# Side-chain substitutions in a minibinder against an aminoglycoside adenylyltransferase

The site on this Actinomycetes aminoglycoside adenylyltransferase posed a problem of mixed chemistry. Its largely helical surface placed alanines, leucines and a valine close to serines and the long, charged side chains of lysine and arginine. Covering such a surface means displacing water from nonpolar groups while compensating any polar groups that lose it too. Variants of a 66-residue, two-helix minibinder were ranked in successive rounds, each against the best design so far, termed the baseline. All structures and binding outcomes described here were computed rather than measured.

Target sequence: MGADSRSRLQLDALARVAMLLEEAAVDYWLFGGWAVDFYAGYVSRAHDDVDLAVWLDDLPHVAALLEADGWRHAPEADEDGGTGYERDSVRLELTYLARDDDGVYTPLRSAKPYWSEDALADDTAELEGVRSRAVSLAALARTKSRARSDAADAADAAKDGADSEVLGRIRRRG

Starting binder sequence: SSKRYPGLNKKEQVIAEIVDIWMDELRDSTIRFLRGESGLSLEDFLDNAREILEDMIFFVSIFERQ

Computed backbone of the complex, before any changes:
Amino acid sequence: MGADSRSRLQLDALARVAMLLEEAAVDYWLFGGWAVDFYAGYVSRAHDDVDLAVWLDDLPHVAALLEADGWRHAPEADEDGGTGYERDSVRLELTYLARDDDGVYTPLRSAKPYWSEDALADDTAELEGVRSRAVSLAALARTKSRARSDAADAADAAKDGADSEVLGRIRRRG
Amino acid sequence: SSKRYPGLNKKEQVIAEIVDIWMDELRDSTIRFLRGESGLSLEDFLDNAREILEDMIFFVSIFERQ
């Protein structure tokens, strides 16, 4: 497990990106696996990427800042509601936020999942000397529960089509 | 916003909300399994149920330390 050195690279990248965005007065929120570890106060596992939520309206500005700082745009063909950037061995995933009369949502091609009212407050957390704005812990719990439900639904649909998603979950556990 | 759990302080309210989120997921997963809508074997369903409970416990334990 090379988690210590890879985790350090991800933390250093987060610290640098947070500084770039804060200096430009661009809103961002850490979420996903790293946000959970920031609240936990320790690195609980290896993470594949660093997840940030940003306003979709800010995306051209965020892209310019990241590219000027050496990040390469690395979109995936089937991405939805976000995009990715890579620098060295670190992957940064951006998830888009948008607002309408009903609240804050992530704009997906076929859905508008809404974030809870308290998700995007001024919460901050610190881990290993890195300070970051982050989505609330309750919102992280809701997001993880939704992702599990969506994966179960996808596995049900793919059961007729022979998808390996359920098998992948089984192998990871055991 | 609303105080869904009278008699609990602010920290306890959030813990109860986290538990509520994951108990709703467990209930919905169980109903889908019992209706034959999940496509899971009993063993796969039990593994998924354990994962849900482990995640809930992990999130509650994180919040308790805050």

Round 1. Phe59Arg exchanged an aromatic side chain on binder helix 2 for a positively charged one. The starting design could not be placed reliably on the target, so Phe59 had no assignable contacts. The variant was predicted to be a weaker binder than the baseline and was set aside. Its placement was also uncertain, leaving no contacts to explain the result.

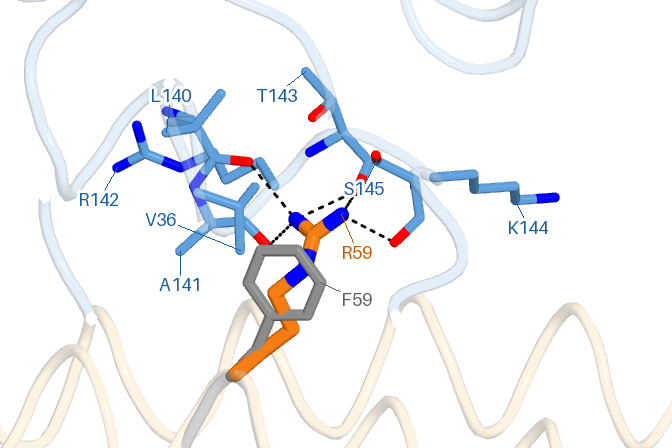
Phe59Arg is shown near target Val36, Leu140, Ala141 and Lys144, with the old side chain gray, the new one orange and target residues blue. Dashes in these pictures mark polar contacts in a single prediction; the discussion ignores those that don't recur across predictions.

Round 2. Asn48Leu replaced a polar amide on helix 2, likewise without assignable contacts, with a nonpolar side chain of similar size. Predicted affinity was greatly raised, and the variant became the baseline. The binder now adopted a well-defined position, with Leu48 against target Arg148. Leucine probably suited the hydrocarbon stretch of that arginine better than asparagine did, and its greater helix propensity may also have helped.

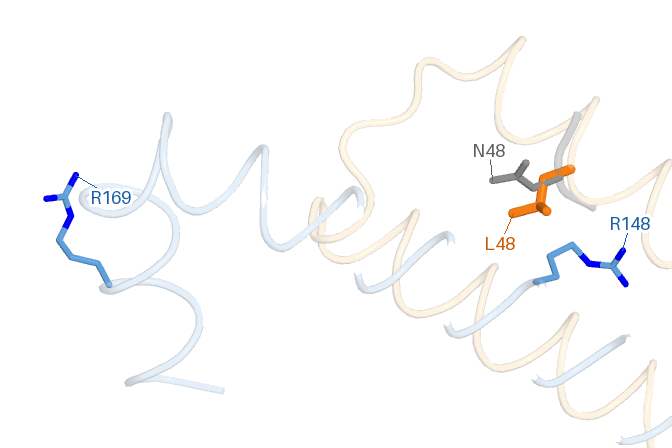
Asn48Leu is shown with target Arg148 and Arg169.

Round 3. Asp55Met/Arg65Met removed two charges from helix 2. Asp55 had rested against target Lys144 and formed salt bridges with it and Arg148, while Arg65 had hydrogen-bonded to the backbone of target Ala40. Modelled binding got much worse, and the pair was discarded. The variant had no reliable placement, plausibly because methionine could reproduce none of these polar interactions, although the share due to each substitution was unresolved.

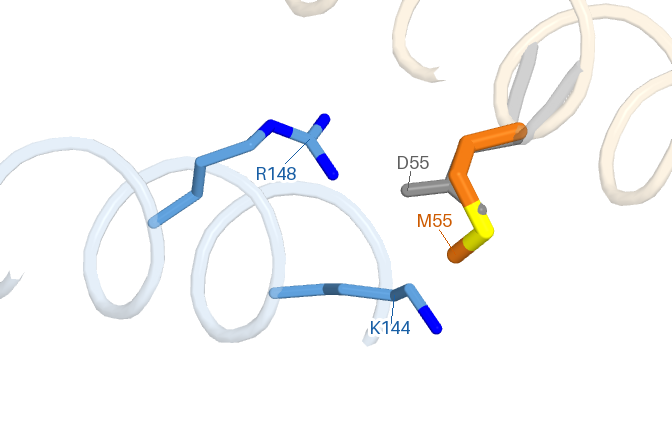
Asp55Met is shown with target Lys144 and Arg148.

Round 4. Ile62Pro altered a helix 2 residue that lay against target Tyr39, Ala40 and Leu137. The prediction judged it detrimental, and isoleucine was retained. Proline only grazed target Ala40 and Tyr42. The binder shifted, gaining some helix 1 contacts but losing its salt bridges to target Arg142 and Asp156 and the contact of Phe59 with target Leu140. Proline, which lacks a backbone amide hydrogen, probably disturbed the helix as well as covering less surface.

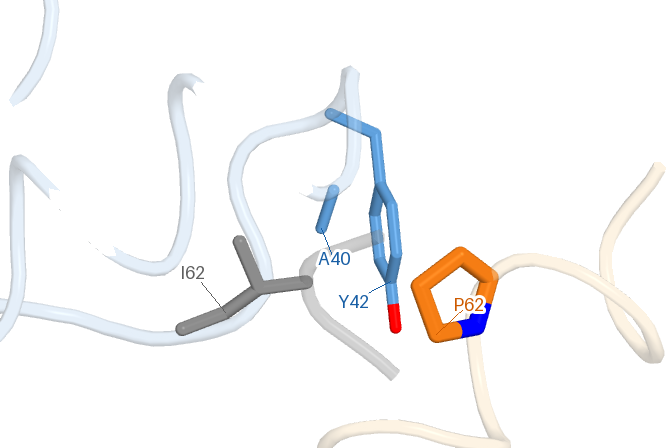
Ile62Pro is shown with target Ala40 and Tyr42.

Round 5. Glu25Asn shortened and neutralized a helix 1 residue that had touched and hydrogen-bonded to target Ser145 and formed a salt bridge with Arg148. The variant fell far short of the baseline in predicted binding and was dropped. No dependable binding position remained, suggesting that the charge of glutamate, its reach or both helped to locate the binder.

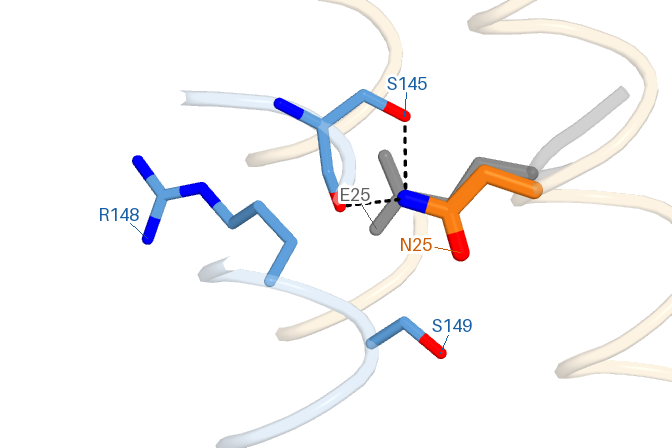
Glu25Asn is shown with target Ser145, Arg148 and Ser149.

Round 6. Arg32Val/Ile52His changed both helices. Arg32, on helix 1, had formed a salt bridge with target Asp156, and Ile52, on helix 2, had leaned on target Arg148. The variant was predicted to be a much weaker binder and was not kept. Neither new residue held a stable contact. The binder moved, bringing Ile62 against target Val36 but separating Glu17 from target Arg142 and Trp22 from target Ala141. Either substitution could have contributed.

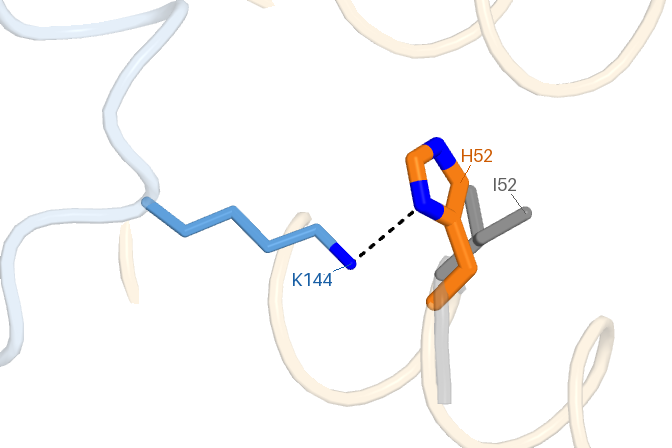
Ile52His is shown with target Lys144.

Round 7. Arg32Ala, made alone, cut the binder's partner for target Asp156 back to a methyl group. Computed affinity was lowered, and the baseline stood. Ala32 made no lasting target contact, although binder Glu25 gained packing against target Arg148. Loss of the salt bridge was the likely cost in this baseline.

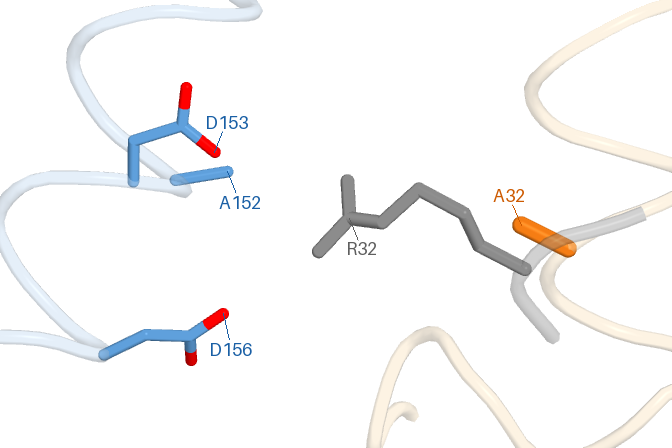
Arg32Ala is shown with target Ala152, Asp153 and Asp156.

Round 8. Ile57Val removed one carbon from a helix 2 residue that had no persistent contact with the target. The substitution was computed to be inconsequential and was not adopted. Valine also stayed clear of the target, consistent with a conservative change outside the interface.

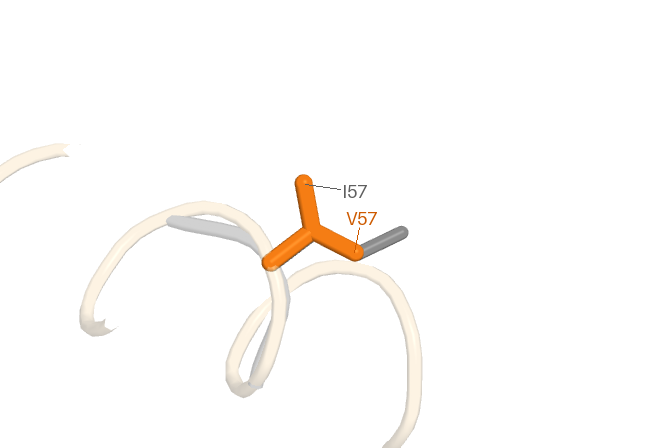
Ile57Val is shown with no target residue near enough to be drawn.

Round 9. Val14Leu/Trp22Phe enlarged one helix 1 side chain and reduced another. Val14 had made no stable target contact, whereas Trp22 had covered target Ala141. The variant outperformed the baseline in predicted binding, and both substitutions were carried forward. Leu14 reached target Ala138, and Phe22 stayed on Ala141. The longer leucine may have extended nonpolar coverage while the smaller ring sufficed over an alanine, but neither was tested alone.

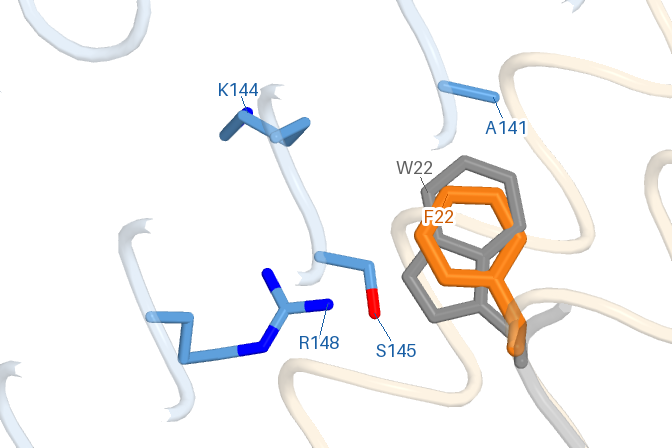
Trp22Phe is shown with target Ala141, Lys144, Ser145 and Arg148.

Round 10. Ile52Trp put a large aromatic group where isoleucine had met target Arg148. The variant was predicted to bind far more weakly and was rejected. Trp52 touched target Arg148 and Ser149 and hydrogen-bonded to Ser145. Helix 1 gained some contacts, but Leu14, Ile18 and Ile21 lost theirs with target Ala138, Leu137 and Ala141, respectively. The bulky ring apparently made its local interactions at the expense of nonpolar fit elsewhere.

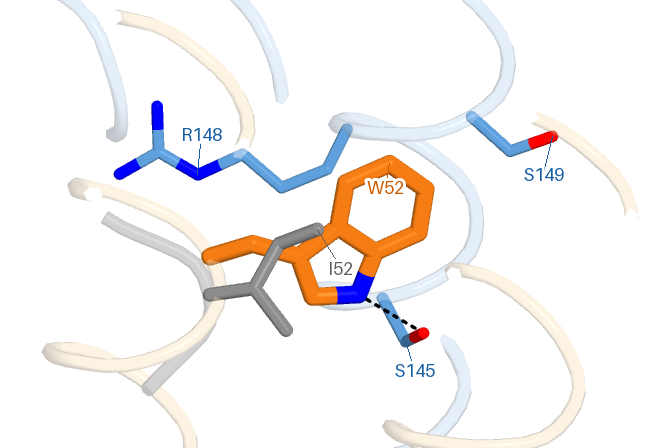
Ile52Trp is shown with target Ser145, Arg148 and Ser149.

Round 11. Glu25Pro/Phe59Ala replaced the glutamate that engaged target Ser145 and Arg148, together with a ring that sat among target Val36, Leu137, Leu140 and Ala141. Expected affinity was sharply lowered, and the baseline was unchanged. Pro25 only brushed target Ser145 and Ser149, and Ala59 scarcely reached Leu137. New contacts arose elsewhere, but binder Leu14 and Ile18 lost their partners. A missing salt bridge, a distorted helix and an uncovered nonpolar patch were all plausible causes that this round could not separate.

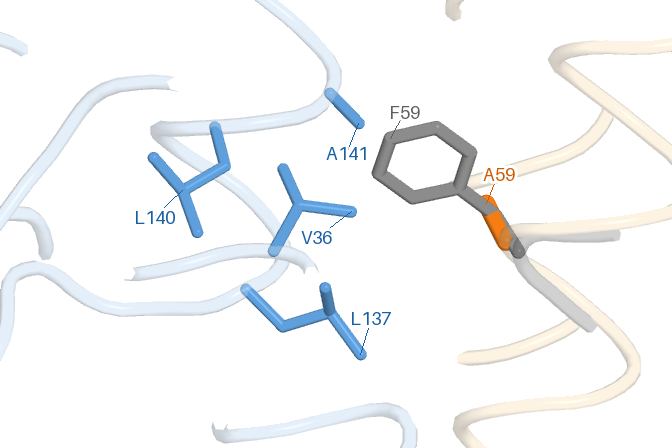
Phe59Ala is shown with target Val36, Leu137, Leu140 and Ala141.

Round 12. Ile21Asp/Gln66Leu altered helix 1 and the binder's last residue. Ile21 had lain across target Ala141 and Arg142, and Gln66 had hydrogen-bonded to the backbone of target Tyr39. Binding got much worse in the model, and neither substitution was kept. Asp21 made only marginal contact with target Arg142 and Ser145, as did Leu66 with Tyr39 and Leu137, and binder Phe22 lost target Ala141. Placing a charge beside nonpolar surface and removing a hydrogen bond may each have been costly.

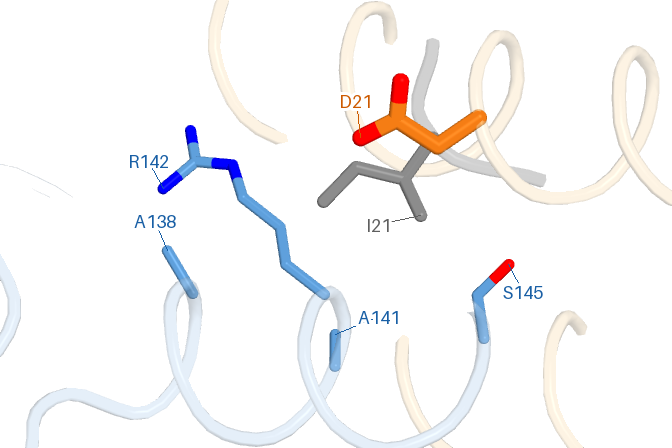
Ile21Asp is shown with target Ala138, Ala141, Arg142 and Ser145.

Round 13. Glu25Asp preserved the charge facing target Ser145 and Arg148 but shortened the side chain by one methylene. The computed verdict was strongly detrimental, and glutamate stayed. Asp25 kept the packing, hydrogen bond and salt bridge, while the distant bond from binder Gln66 to target Tyr39 was lost. The local contacts did not explain so large an effect, although maintaining them with a shorter side chain may have strained the overall fit.

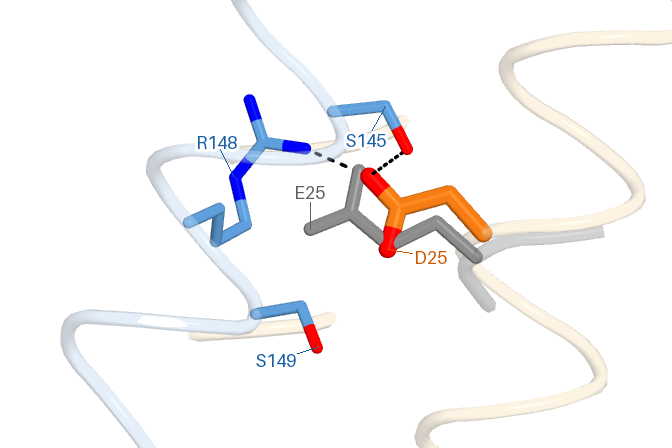
Glu25Asp is shown with target Ser145, Arg148 and Ser149.

Round 14. Phe63Ala removed a helix 2 ring that had rested on target Leu137. The variant surpassed the baseline in predicted binding and replaced it. Ala63 hardly touched Leu137, and binder Arg65 lost its packing against target Tyr42, so the contacts did not account for the gain. Relief of crowding or the high helix propensity of alanine may have contributed.

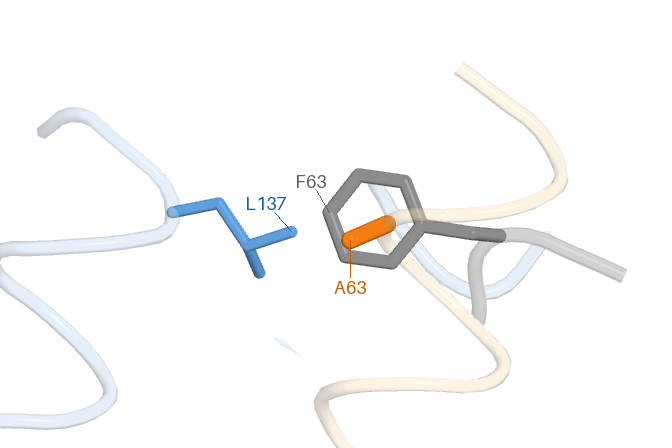
Phe63Ala is shown with target Leu137.

Round 15. Arg35Asn neutralized a helix 1 residue with no sustained target contact. The variant was predicted to bind about as well as the baseline and was not carried forward. Asn35 also found no partner, suggesting that this position contributed little to the interface.

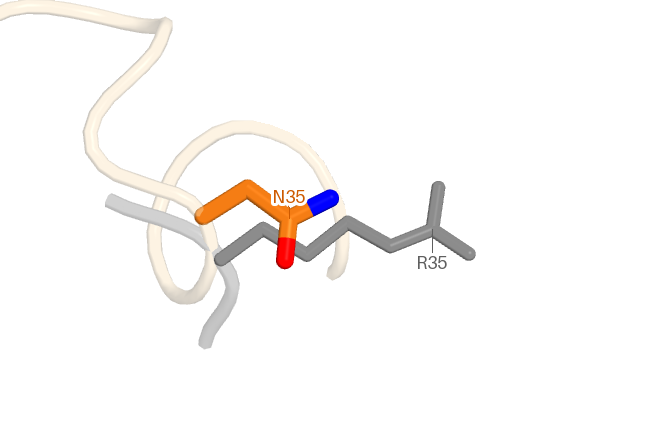
Arg35Asn is shown with no target residue within drawing range.

Round 16. Glu25Asp was applied to the baseline now containing Ala63, in which Glu25 still engaged target Ser145 and Arg148. Predicted affinity was lowered, and glutamate was retained. Asp25 kept the salt bridge and still touched Ser145 but no longer hydrogen-bonded to it. Binder Phe22 and Glu51 lost their packing on target Ser145 and Arg148, respectively. Taken with round 13, this suggested that position 25 needed the length of glutamate and that charge alone was insufficient.

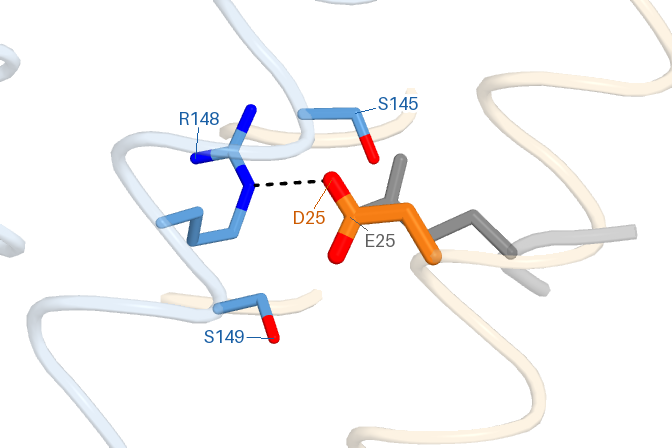
Glu25Asp is shown beside target Ser145, Arg148 and Ser149.

Round 17. Arg32Met substituted a long, neutral side chain for an arginine that, in this baseline, no longer held a stable target contact. Modelled binding stayed about where it was, and the baseline was kept. Met32 likewise made no regular contact. The contrast with Arg32Ala may have arisen because there was no longer a salt bridge to lose, although the replacement residue also differed.

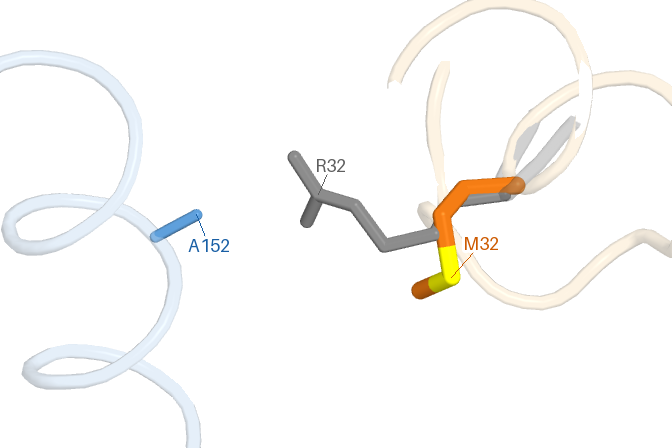
Arg32Met is shown with target Ala152.

The best design overall was the round 14 variant, carrying Val14Leu/Trp22Phe/Asn48Leu/Phe63Ala. It ranked far above the starting design in predicted binding, and its interface was modelled with confidence.

Final binder sequence: SSKRYPGLNKKEQLIAEIVDIFMDELRDSTIRFLRGESGLSLEDFLDLAREILEDMIFFVSIAERQ

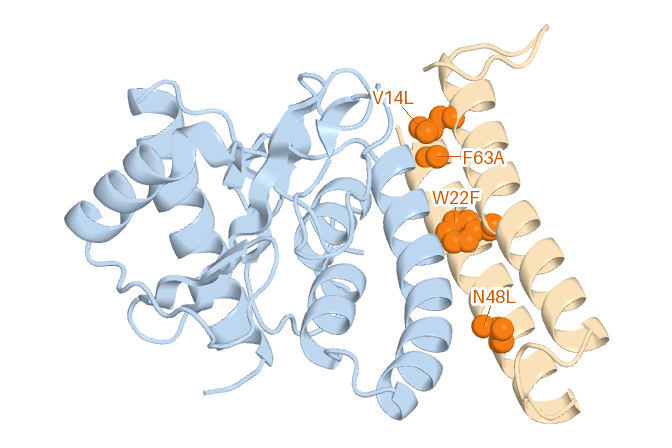
The whole final complex is shown with the target pale blue, the binder pale orange and the side chains that differ from the start as orange spheres.

The predictions favored a binder that matched both the nonpolar and the polar parts of the site. In the nonpolar part, binder Leu14, Ile18, Ile21 and Phe22 together covered target Leu137, Ala138 and Ala141, while binder Phe58, Phe59 and Ile62 extended the coverage to target Val36, Tyr39, Ala40 and Leu140. In the polar part, the preferred arrangement surrounded target Arg148 with acids at binder positions 25, 51 and 55 and medium-sized aliphatic side chains at 48 and 52. Binder Glu17 paired with target Arg142, and binder Arg65 and Gln66 hydrogen-bonded to the target backbone.

Single substitutions supported glutamate at binder position 25, leucine at 48, isoleucine at 52 and 62, phenylalanine over arginine at 59, and alanine over phenylalanine at 63. The other assignments rested on paired substitutions or modelled contacts alone. The predictions disfavored shortening Glu25, introducing proline into the interface helices, placing charge against the nonpolar patch and putting a bulky ring at position 52, even one that made additional contacts.